# Nanobody replacements against a Bacteroidota VapC toxin

Target, a type II toxin-antitoxin system VapC family toxin from Bacteroidota: MSGNKLLVDTNILIYFLKGESTVVEFLKDKEIFISFITELELLVFPTNNISEETLIKSLIANCRIIQYNEEIKKLTIEIRRNTKVKLPDSIVAATSIFLSIPLVSADKGFSRLKLGNTLIMDLG

Starting nanobody, numbered sequentially: EVQLLESGGGLVQAGDSLRLSCAASGRTEGIYAMGWFRQAPGKEREFVAAIIVFGGGTYYADSVKGRFTISRDNAKNTVYLQMNSLKPEDTAIYYCAASTRLPLGDVREPSAYDYWGQGTQVTVSS

Modelled complex:
Amino acid sequence: MSGNKLLVDTNILIYFLKGESTVVEFLKDKEIFISFITELELLVFPTNNISEETLIKSLIANCRIIQYNEEIKKLTIEIRRNTKVKLPDSIVAATSIFLSIPLVSADKGFSRLKLGNTLIMDLG
Amino acid sequence: EVQLLESGGGLVQAGDSLRLSCAASGRTEGIYAMGWFRQAPGKEREFVAAIIVFGGGTYYADSVKGRFTISRDNAKNTVYLQMNSLKPEDTAIYYCAASTRLPLGDVREPSAYDYWGQGTQVTVSS
Repeated sequence: MSGNKLLVDTNILIYFLKGESTVVEFLKDKEIFISFITELELLVFPTNNISEETLIKSLIANCRIIQYNEEIKKLTIEIRRNTKVKLPDSIVAATSIFLSIPLVSADKGFSRLKLGNTLIMDLG
Repeated sequence: EVQLLESGGGLVQAGDSLRLSCAASGRTEGIYAMGWFRQAPGKEREFVAAIIVFGGGTYYADSVKGRFTISRDNAKNTVYLQMNSLKPEDTAIYYCAASTRLPLGDVREPSAYDYWGQGTQVTVSS
């Protein structure tokens, strides 16, 4: 089924690159979407060498990046006005709602949002 | 396309050491993991060791833990398998493998790897 689309945050993708088995199995055969916020966070993520930096860029190239638009803006404003979620996370949550696909995160702070569908992974 | 070239195999005595090398060439920027598998005559190919490029995590088959060490030289895109305390049952063709596809599968399974070398023979006599 083509309903295997997920919006994934930065920390989940770092766990994926490190081969964490729960994340690898969960994301298997999924179409991965990321917010432009997540793209930026990945590109500035500290790495130990060129190979790791190259893998981050390769991972981004295999994701569908969702840019800012007016609907995401409206949703972001609504989330910021009704919650304590900081602006970058509000944009990520708004993107999940805009796409009508689950947000996968390890940050339990997203579970307090009553908008959209968030899947929280307990990674230790 | 990725090409993998194994080297370092040979005939040794039980208790000896060998170091296998696997040089990756071609479009290597997408390699997420590299591994070693082996196949003895009449047996299925079995997992030996793997290394995850991001963060450098390593995995070993129970039969080789403590004796074999996998490592990687990022500058050369080369993976090594240091094999110590070799036993006759380690005799096999050793294959290098690389994974470049998302999602990354279980690195202990052959199905996680999309590129394979031609193999190098290791023979351990008693």

All structures and binding changes here came from a model's predictions of each variant's interface, and none was measured.

## CDR1 and CDR2 along the target's helices

In the first step, Y32R in CDR1 was predicted to impair binding relative to the starting design. The tyrosine had rested against target L55 and hydrogen-bonded to S58, whereas the arginine variant could not be placed reliably. A flexible, charged side chain may have been a poor substitute for that ring.

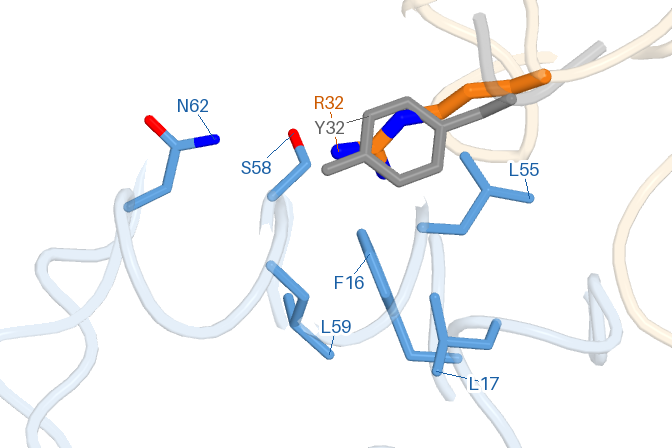
Y32R near target L55 and S58, with the old side chain gray, the new one orange and target residues blue. Only one of the repeated predictions is pictured each time, with dashes for its possible hydrogen bonds; only those that persist from model to model count as bonds in the text.

E29Y, also in CDR1, was disfavored by the calculation and dropped. The glutamate had lain against target T54. The model found no convincing arrangement with tyrosine, and that contact did not explain why.

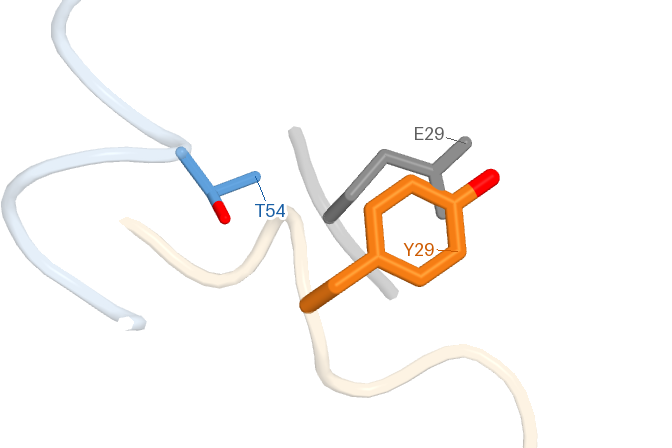
E29Y beside target T54.

With I52D in CDR2, the nanobody was predicted to bind worse, so the starting design remained the running best. Isoleucine had leaned on target K18, and the variant's placement was uncertain. Aspartate could in principle pair with lysine, but nonpolar contact apparently mattered more.

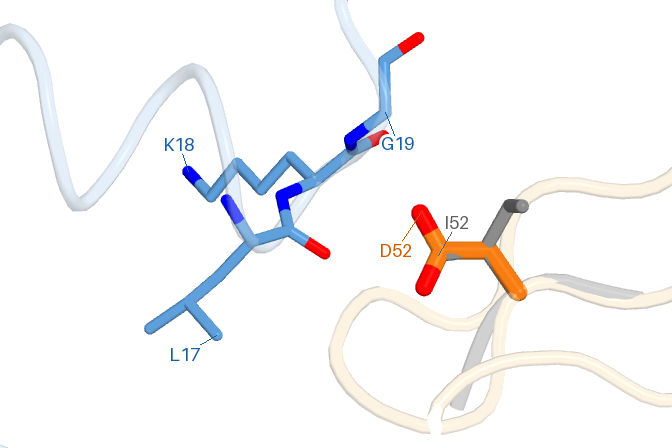
I52D, laid onto the earlier design's pose, near target L17, K18 and G19.

## The CDR3 patch and the CDR2 aromatics

P103W in CDR3 was predicted to boost binding greatly and became the running best. Proline had touched target F16 and K28; tryptophan kept F16 and reached I32, L59 and N62, its broad ring probably covering more of this largely hydrophobic patch. Binder Y32 traded its earlier contacts for a hydrogen bond to the backbone of target F16, and the backbone of binder D106 bonded to target E25.

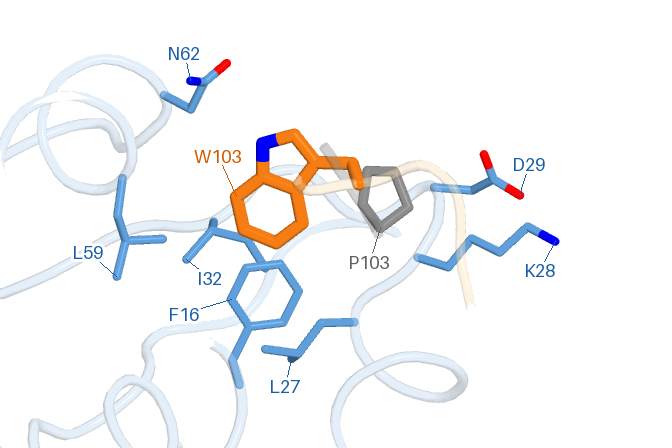
P103W among target F16, K28, I32, L59 and N62.

Y59T+L102I left predicted binding about the same and was not kept. In CDR2, threonine lost the tyrosine's hydrogen bond to the backbone of target G19. In CDR3, isoleucine retained target F16 and L59 but lost S58. Neither replacement's separate effect could be determined.

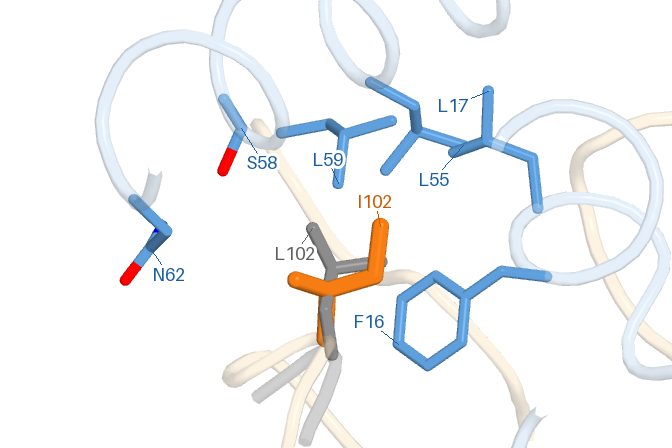
L102I near target F16, S58 and L59.

F54L in CDR2 made the nanobody far less likely to bind, by the model, and was discarded. Phenylalanine had nestled among target L17, K18, F45, E52 and I56, while leucine gave no dependable binding position. Hydrophobic character alone seemed insufficient without the larger, flat ring.

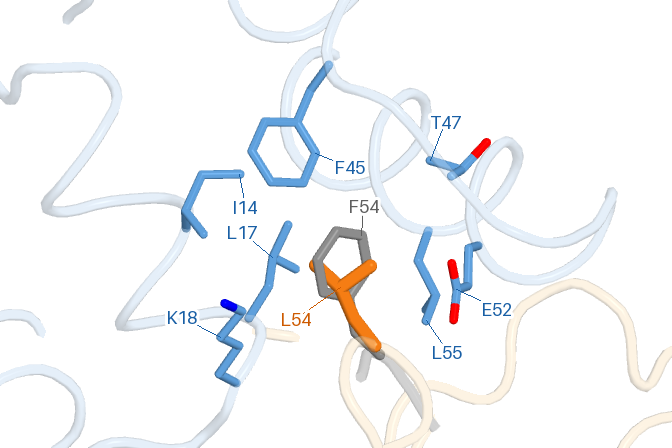
F54L among target L17, K18, F45 and E52.

The CDR3 pair L102F+D106E was predicted to improve binding and was carried forward. Phenylalanine kept leucine's contacts with target F16, S58 and L59 and added N62. Binder D106 had sat close to the like-charged target E25; the longer glutamate still touched E25 and kept the backbone bond, but escaped the close charge pairing and hydrogen-bonded to target S21. Binder W103 exchanged its packing against target N62 for L13 and gained a backbone bond with D29, while binder Y32 settled against target F16. Either replacement, or both, could have been responsible.

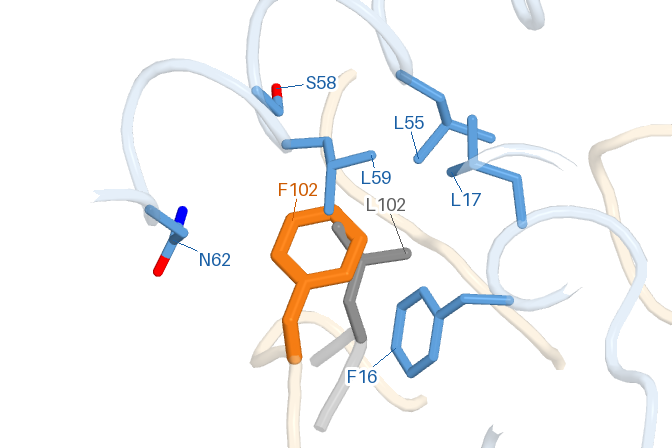
L102F near target F16, S58, L59 and N62.

L104A in CDR3 was predicted to bind about as well as the running best and was not adopted. Leucine and alanine each only grazed target K28, suggesting that this side chain contributed little.

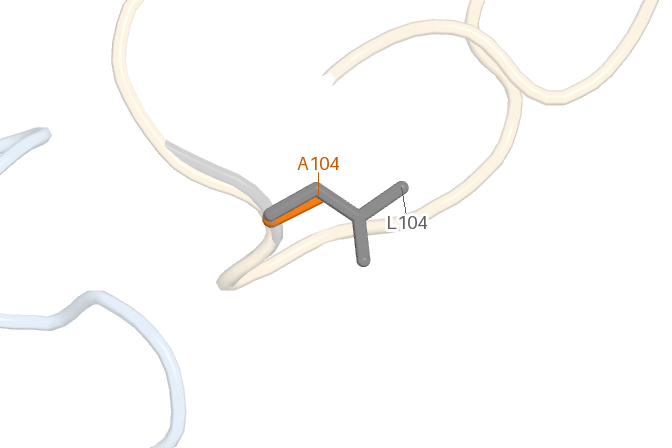
L104A, with no target residue close enough to be drawn.

The calculation strongly disfavored F102W, so phenylalanine stayed. Tryptophan still met target F16, L59 and N62 but lost S58. Binder Y32, I52 and W103 also lost packing against target F16, G19 and L13, respectively. The larger ring may have crowded the site and displaced its neighbors.

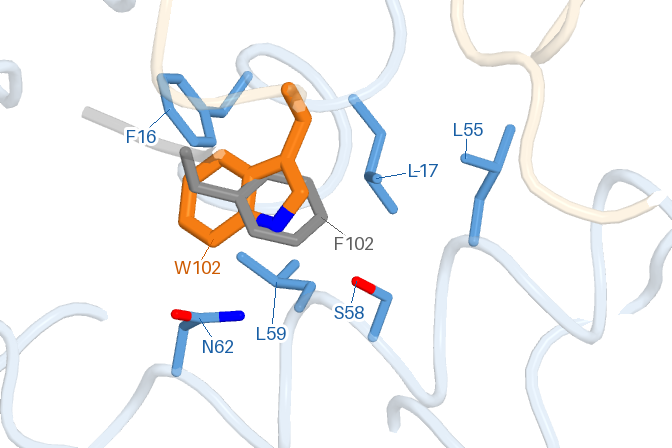
F102W near target F16, S58, L59 and N62.

## CDR2 beside the target's K18 and G19

I52Y was predicted to bind better and joined the running best. Tyrosine touched target K18 and G19, as isoleucine had, while binder Y32 regained target L55 and binder F54 regained I14. The ring may have offered a broader surface to the lysine's hydrocarbon stretch and the glycine backbone.

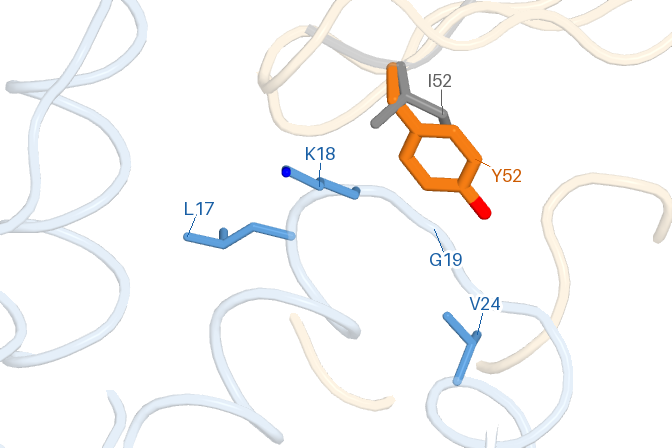
I52Y beside target K18 and G19.

Y52R was predicted to diminish binding sharply and was rejected. The tyrosine's fit against target K18 and G19 gave way to a complex the model could not settle. Repulsion from the lysine was possible, but aspartate had also fared poorly, suggesting that this position preferred an uncharged packing surface.

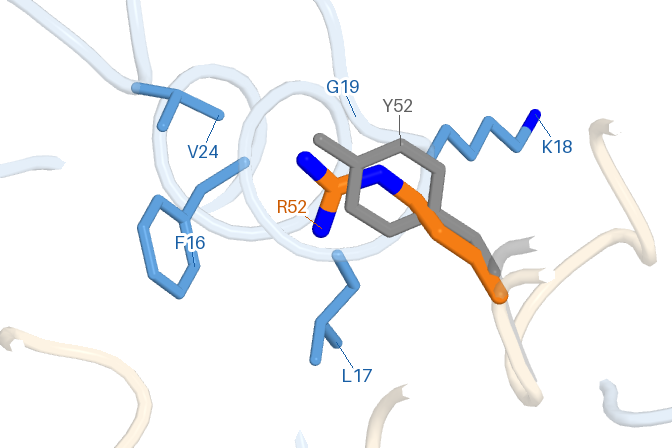
Y52R near target K18 and G19.

G57R was favored by the calculation and became part of the running best. Glycine had made no lasting contact, whereas arginine hydrogen-bonded to the backbone of target K18, probably helped by its long reach. Binder F54 gained target T47 but lost I14, binder Y59 bonded to target S21, and binder Y32 let go of target L55.

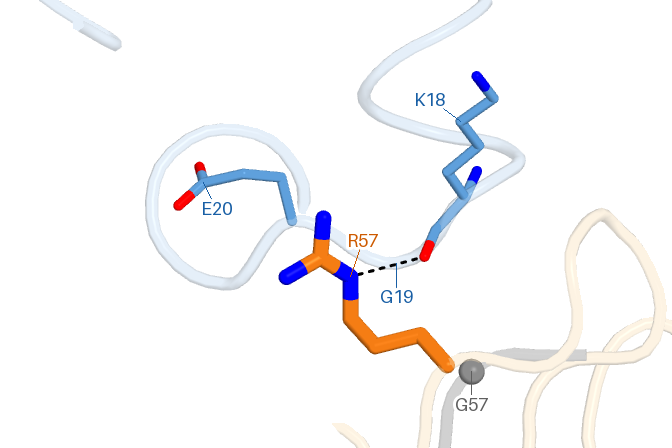
G57R near target K18, G19 and E20.

With Y52S, the nanobody was predicted to bind much worse, and tyrosine was retained. The model had no trustworthy placement for the variant. Serine offered a hydroxyl but little surface to lay against target K18 and G19, supporting the inference that nonpolar bulk mattered here.

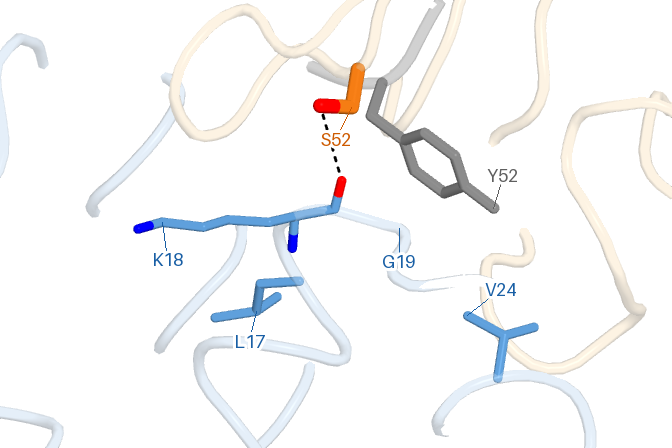
Y52S near target K18 and G19.

## The aromatic contacts and the CDR1 edge

F102L+W103P, which restored both starting residues, was predicted to impair binding severely and was dropped. Leucine kept only target F16 and N62. Tryptophan had spanned target L13, F16, L27, I32, L59 and C63, with hydrogen bonds to the backbones of D29 and N62; proline touched only K28. Gains elsewhere, including a salt bridge from binder R57 to target E20, did not compensate. The earlier single replacement at 103 suggested that losing tryptophan explained much of the decline.

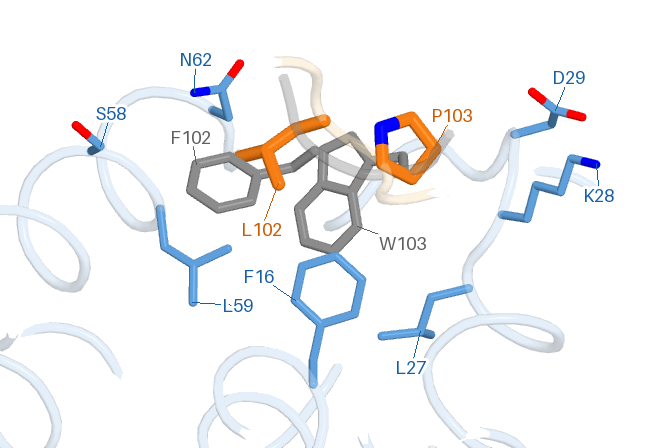
F102L+W103P near target F16, L27, K28, D29, L59 and N62.

By the model, F54H left the nanobody much less likely to bind, so it was set aside. Histidine held on to target L17, K18 and E52 but lost F45, T47 and I56. Together with the leucine result, this suggested that the pocket needed a ring both large and hydrophobic.

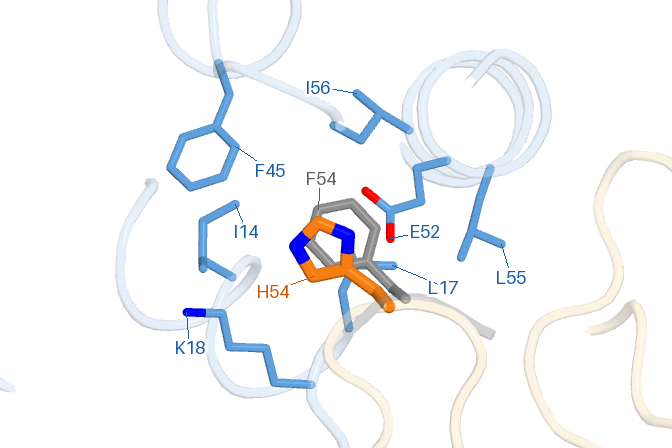
F54H among target L17, K18, F45, E52 and I56.

I31L in CDR1 made no appreciable difference to predicted binding and was not kept. Both isomers merely brushed target L55, and renewed contact between binder Y32 and that residue brought no clear benefit.

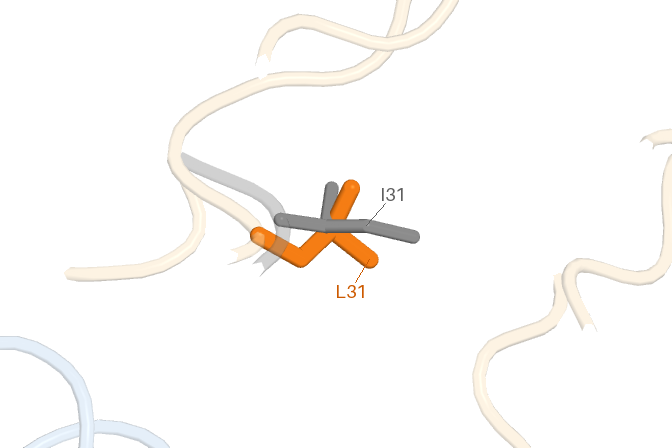
I31L, with no target residue close enough to be drawn.

## The interface as a whole

The best design overall carried I52Y+G57R+L102F+P103W+D106E. It was predicted to bind far better than the starting nanobody, with a confidently modelled interface.

Final nanobody: EVQLLESGGGLVQAGDSLRLSCAASGRTEGIYAMGWFRQAPGKEREFVAAIYVFGGRTYYADSVKGRFTISRDNAKNTVYLQMNSLKPEDTAIYYCAASTRFWLGEVREPSAYDYWGQGTQVTVSS

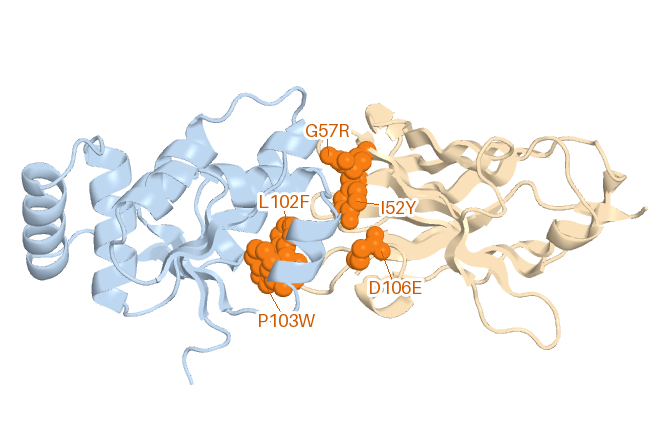
The whole final complex, with the target pale blue, the binder pale orange and side chains that differ from the start as orange spheres.

The predictions favored aromatic side chains sized to each site. In CDR3, binder W103 covered the target's hydrophobic patch around L13, F16, I32 and L59. Beside it, F102 was favored in combination with E106, while tryptophan at 102 appeared too bulky. In CDR2, binder F54 filled the pocket around target L17, F45 and I56, where leucine and histidine fell well short, and binder Y52 lay against target K18 and G19.

The favored polar contacts largely involved the target's backbone, with binder Y32 bonding to F16, R57 to K18, and Y59 to G19 and S21. The calculation argued against charged or small polar residues at binder position 52, arginine at 32, tyrosine at 29 and proline at 103. The replacements tried at peripheral positions 31 and 104 mattered little.